Engineer: What surface of the target does this binder cover?

Analyst: A helix and the neighbouring strand edge of UPF0102 protein DRI98_07535, from Bacteroidota. The minibinder, 74 residues long, sets its first helix against the target's helix and pairs its second strand with the target's strand. All structures and binding effects here are model predictions, with no assay behind them.

Engineer: The target sequence is: MNHCDIGRNAEQLAVGFLRARGYHIWRTNWRWGKKELDIVATFGGLLIVVEVKSMVGNRVNHPSEVVDQRKQRHIVRAAEGFIRVFNSHRPTRFDVIAVIYHAGRIEIEHIENAFRPEVE

The starting binder, our first reference, is: MDEVIVKINIGKKPSEKDVKAKAKHARAFREELQKHVPEGTQVISRMKKEEGEKLAKKLRALGLDVEIEPAEEQ

What does E to D at position 51 do, in the binder's second helix?

Analyst: Predicted affinity is essentially unchanged. E51 only grazes the target's R21. The shorter D51 forms a salt bridge with it but also sits near the target's like-charged E112, so attraction and repulsion may cancel. The reference stays.

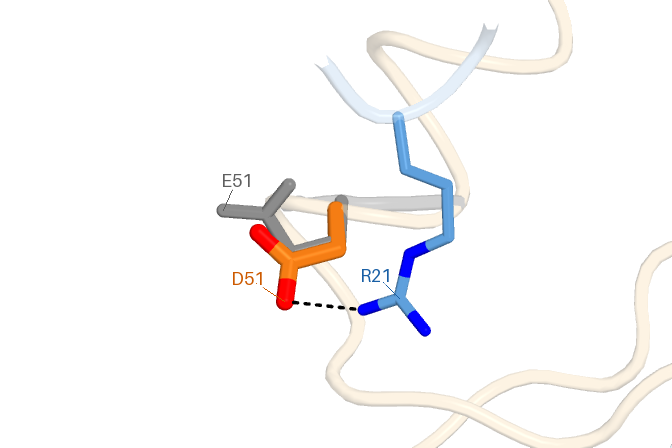
E to D at position 51 beside the target's R21, with the old side chain gray, the new one orange and target residues blue. The close-ups each come from a single predicted structure, whose polar contacts are dashed; only those that persist from model to model count as bonds in the text.

Engineer: And V to L at position 37, in the loop after the first helix?

Analyst: This mutant is predicted to bind more weakly. V37 touches the target's L13 and I106, bridging helix and strand. Leucine keeps only I106, and the binder's T41 loses the target's G104 and R105. The longer side chain probably fits this hydrophobic spot less well.

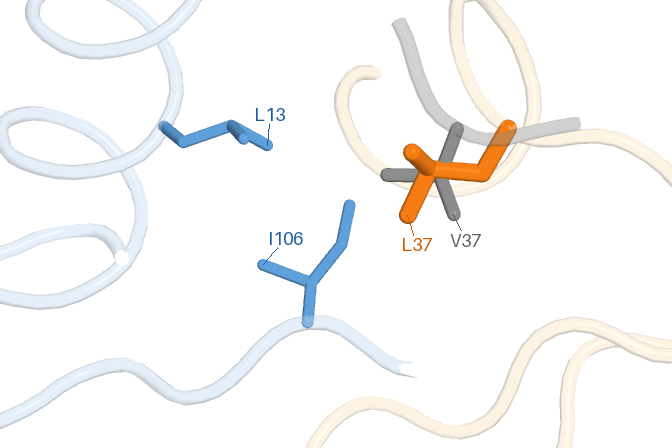
V to L at position 37, with the target's L13 and I106.

Engineer: What about E to R at position 32, in the first helix?

Analyst: It is expected to be a weaker binder. Either side chain rests against the target's Q12, but arginine brings positive charge near the target's R19, and the binder's H36 loses its hydrogen bond to Q12. Both could contribute.

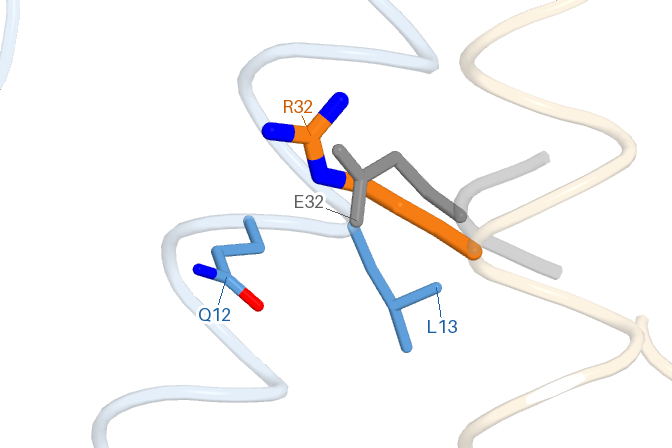
E to R at position 32, with the target's Q12 and L13.

Engineer: Earlier in that helix, how does H to V at position 25 fare?

Analyst: Predicted affinity is lower. H25 lies against the target's R19, which valine hardly reaches. The binder's F29 and S45 also lose the target's I108, so the branched side chain may shift how the helix sits.

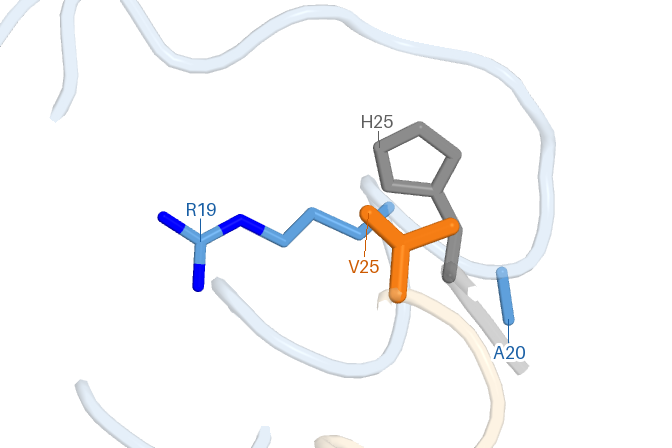
H to V at position 25, with the target's R19 and A20.

Engineer: Suppose we combine A to Y at position 26, K to D at 35 and Q to H at 42?

Analyst: That mutant is far less likely to bind, by the model, which cannot place it reliably. In the reference's first helix, A26 just brushes the target's A20 and K35 has no lasting partner. Strand residue Q42 hydrogen-bonds to the target's G104 and I106 through its backbone, as histidine could in principle. No single substitution can be blamed.

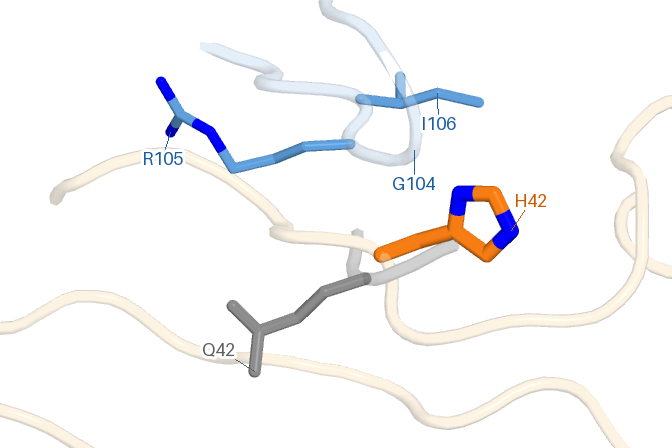
Q to H at position 42, with the target's G104, R105 and I106.

Engineer: How about A to F at position 26, E to R at 32 and R to K at 46?

Analyst: The model predicts weaker binding. F26 reaches the target's R19 and A20, and R32 adds a hydrogen bond to its Q12, while K46 gives up the arginine's faint strand contact with its I108. However, the binder's H36 loses its hydrogen bonds to both N9 and Q12 of the target. The new contacts may not make up for that.

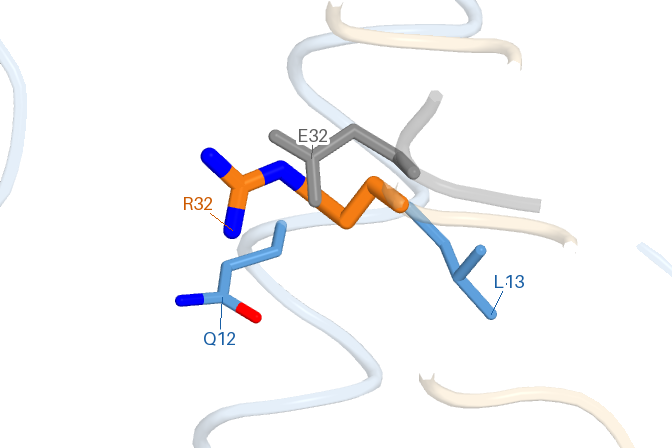
E to R at position 32 in this triple mutant, with the target's Q12 and L13.

Engineer: What happens with F to M at position 29, in the first helix?

Analyst: Affinity is predicted to drop. The F29 ring covers the target's G16, F17, A20 and I108, whereas methionine retains only G16. Glycine and alanine leave room on a helix surface, and a broad ring probably fills it better than a slim, flexible chain.

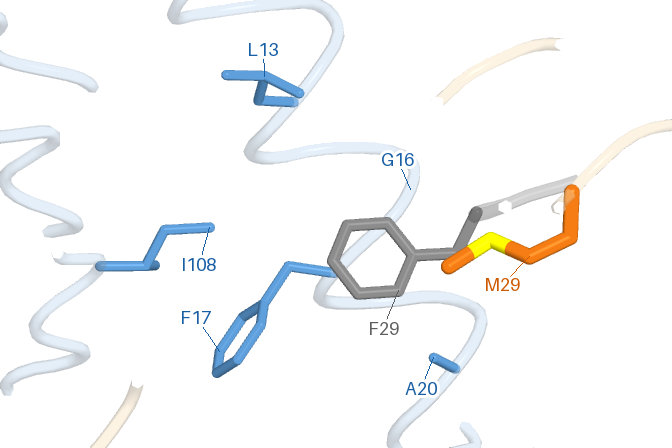
F to M at position 29, with the target's L13, G16, F17, A20 and I108.

Engineer: And V to A at position 43, on the second strand?

Analyst: The mutant is less likely to bind, by the model. V43 meets the target's I108; alanine only skims its I106, and the binder's T41 loses I106. Valine suits strands and supplies hydrophobic bulk, so alanine may cost both support and packing.

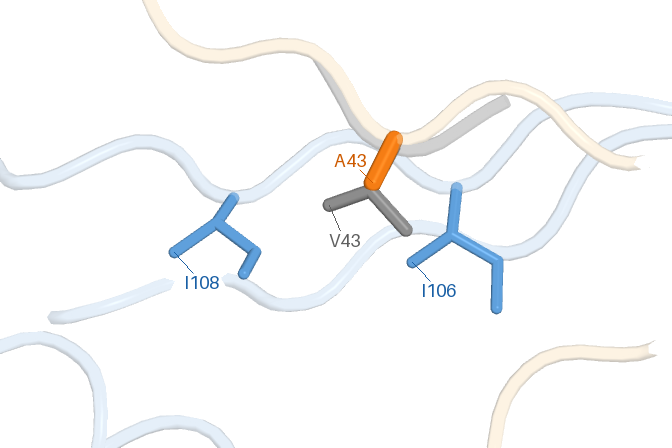
V to A at position 43, with the target's I106 and I108.

Engineer: What if we make F to H at position 29, L to H at 33 and V to K at 43?

Analyst: It is expected to be a much weaker binder, and no dependable bound arrangement emerges. F29 and V43 normally share the target's I108, and helix residue L33 lightly touches its L13. Polar or charged groups are plausibly costly to bury there, though their individual effects cannot be separated.

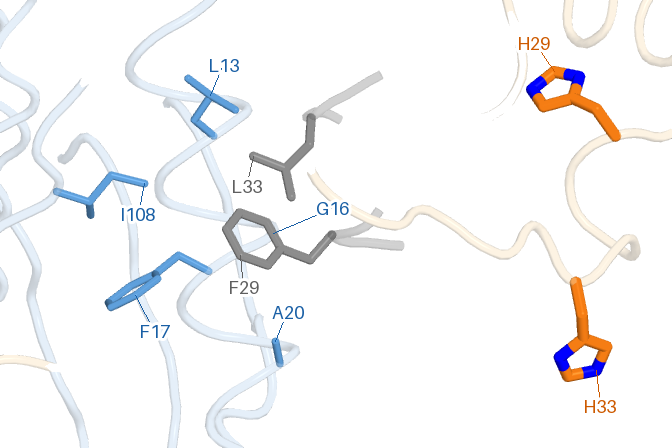
F to H at position 29 and L to H at 33, laid onto the reference's pose, with the target's L13, G16, F17, A20 and I108.

Engineer: What does A to F at position 26 do alone?

Analyst: Predicted affinity falls. Phenylalanine makes fuller contact with the target's A20 than alanine does, but the binder's F29, E32 and M47 lose the target's I108, Q12 and R21, respectively. The added bulk may nudge the helix out of place.

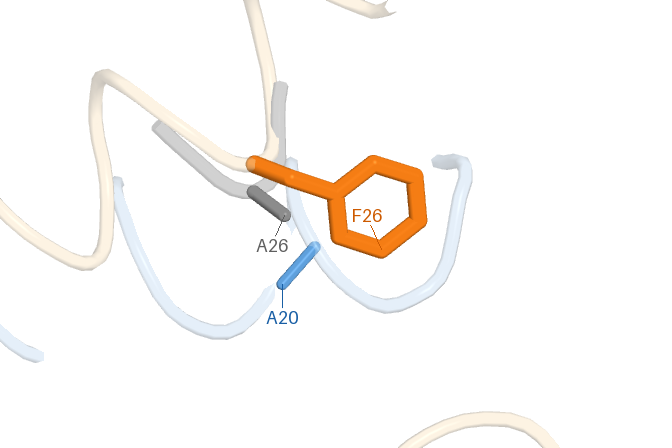
A to F at position 26, with the target's A20.

Engineer: And F to D at position 29?

Analyst: This one is predicted to bind more weakly. Aspartate abandons all of the ring's partners and merely grazes the target's R19. A short, charged side chain seems a poor match for that nonpolar patch.

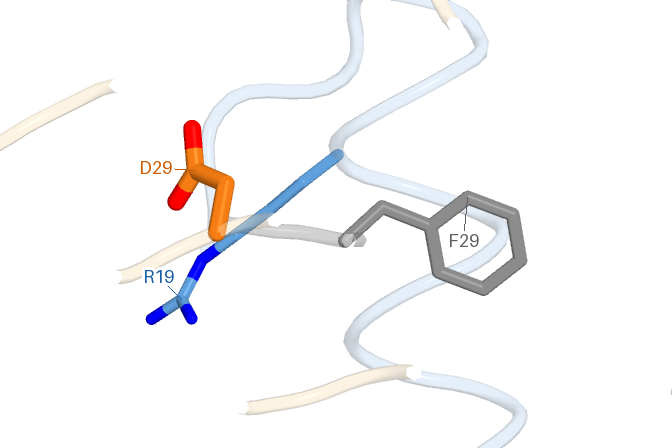
F to D at position 29, with the old binder laid onto the new pose and the target's R19 drawn.

Engineer: On the second strand, what about M to A at position 47?

Analyst: Predicted affinity is far lower. M47 extends to the target's F17 and R21, while alanine makes no steady contact, and the binder's S45 loses the target's I108. A sizeable nonpolar side chain appears necessary to cover this end of the site.

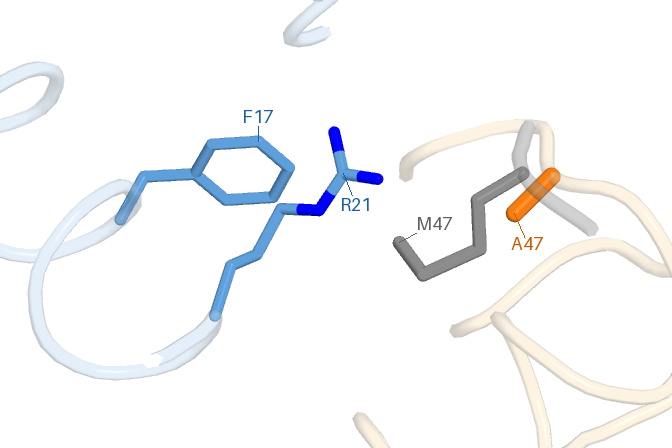
M to A at position 47, with the target's F17 and R21.

Engineer: How do A to R at position 26, F to R at 29 and L to I at 55 fare together?

Analyst: They are expected to make a weaker binder. R26 finds no stable partner, R29 scarcely reaches the target's R19, and position 55, in the second helix, moves from the target's A20 to its R21. The binder's E32 gains a salt bridge to R19. Losing the ring is a plausible cause, given the single substitutions at 29, but this mutant does not isolate it.

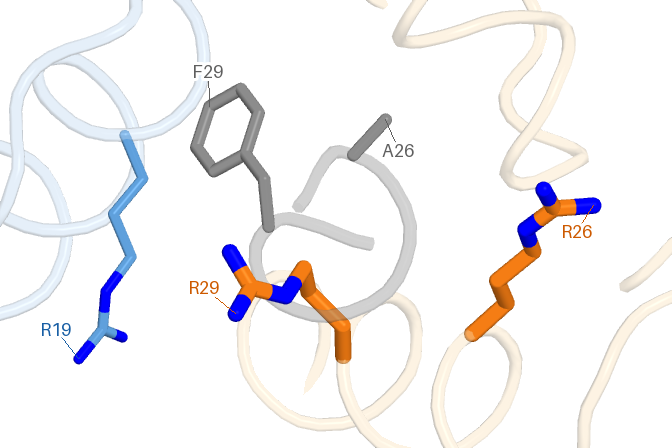
F to R at position 29 and A to R at 26, with the old binder laid onto the new pose and the target's R19 drawn.

Engineer: And L to V at position 62, in the second helix?

Analyst: It is predicted to bind more tightly and becomes the reference. Neither side chain has steady contact with the target. The binder's E51 and L55 engage the target's R21, while F29, E32 and M47 each lose a contact, but similar shifts occur in mutants predicted to be weaker. The contacts do not explain the gain.

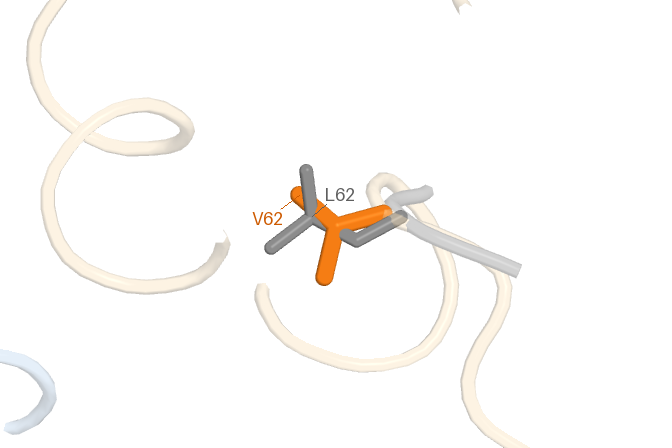
L to V at position 62, with no target residue close enough to draw.

Engineer: With V62 in place, what about H to N at position 36, I to Q at 44 and M to L at 47?

Analyst: Predicted affinity stays about level, so the reference stands. At the first helix's end, N36 hydrogen-bonds to the target's Q12 and, through backbone, N9, but drops histidine's contact with its L13. Q44 keeps the strand's backbone bonds to the target's I106 and I108 and still touches R105, though not E107. Position 47 trades the target's F17 for R21. Hydrogen bonding and nonpolar bulk survive, which may explain the tolerance.

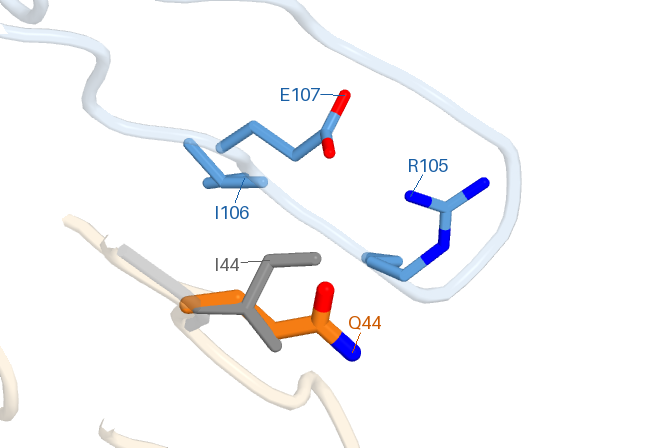
I to Q at position 44, with the target's R105, I106 and E107.

Engineer: And H to G at position 25, I to Q at 44 and A to L at 61?

Analyst: This mutant is expected to be a stronger binder and replaces the reference. G25 exchanges histidine's contact with the target's R19 for light touches on G16, R19 and A20. Q44 again loses E107 but preserves the strand pairing, and position 61, in the second helix, has no steady target contact before or after. The binder's F29 regains the target's I108, and E32 regains Q12. Glycine may let the helix settle closer, which valine would not, but credit belongs to the three together.

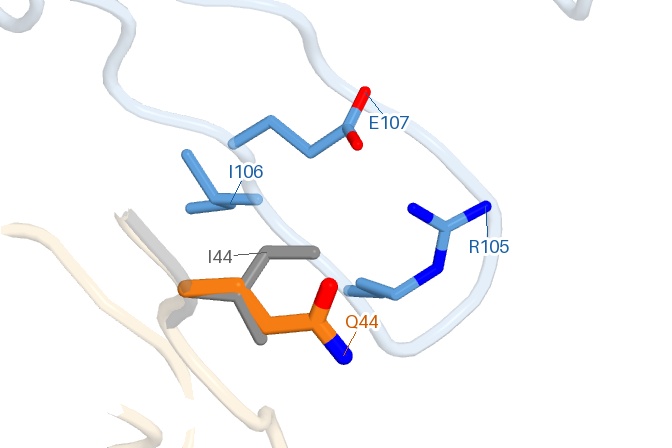
I to Q at position 44 in the mutant with G25 and L61, showing the target's R105, I106 and E107.

Engineer: Which design comes out best overall?

Analyst: That one, carrying G25, Q44, L61 and V62. Its interface is confidently modelled, and its predicted affinity is higher than the starting binder's. Its sequence is: MDEVIVKINIGKKPSEKDVKAKAKGARAFREELQKHVPEGTQVQSRMKKEEGEKLAKKLRLVGLDVEIEPAEEQ

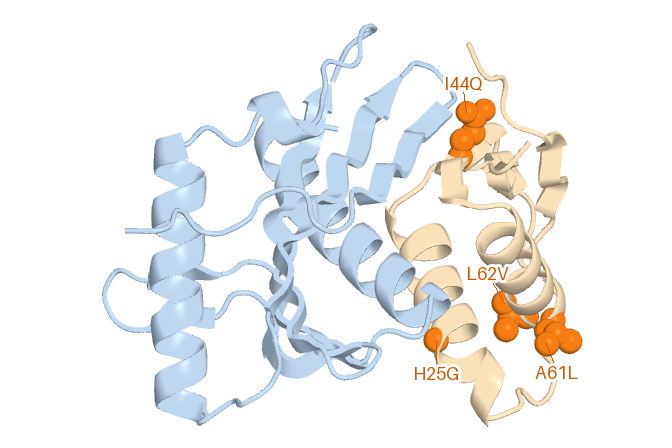
The final complex, with the target pale blue, the binder pale orange and side chains that differ from the start as orange spheres.

Engineer: So what does this target want from a binder?

Analyst: The predictions favor a hydrophobic centre beside a paired strand. That means phenylalanine at binder position 29 over the target's G16, F17, A20 and I108, valines at 37 and 43 against its L13, I106 and I108, and a sizeable nonpolar residue such as methionine at 47 near its F17. The backbone of binder residues 42 and 44 should pair with the target's G104, I106 and I108, and 44 can be polar. At the rim, they favor a hydrogen-bonding residue at 36 facing the target's N9 and Q12, and glutamate over arginine at 32. Valine at 62 helps for unclear reasons, and glycine at 25 is supported only in combination. They argue against valine at 25, bulk at 26, leucine at 37, alanine at 43 or 47, and polar or charged groups in the hydrophobic centre.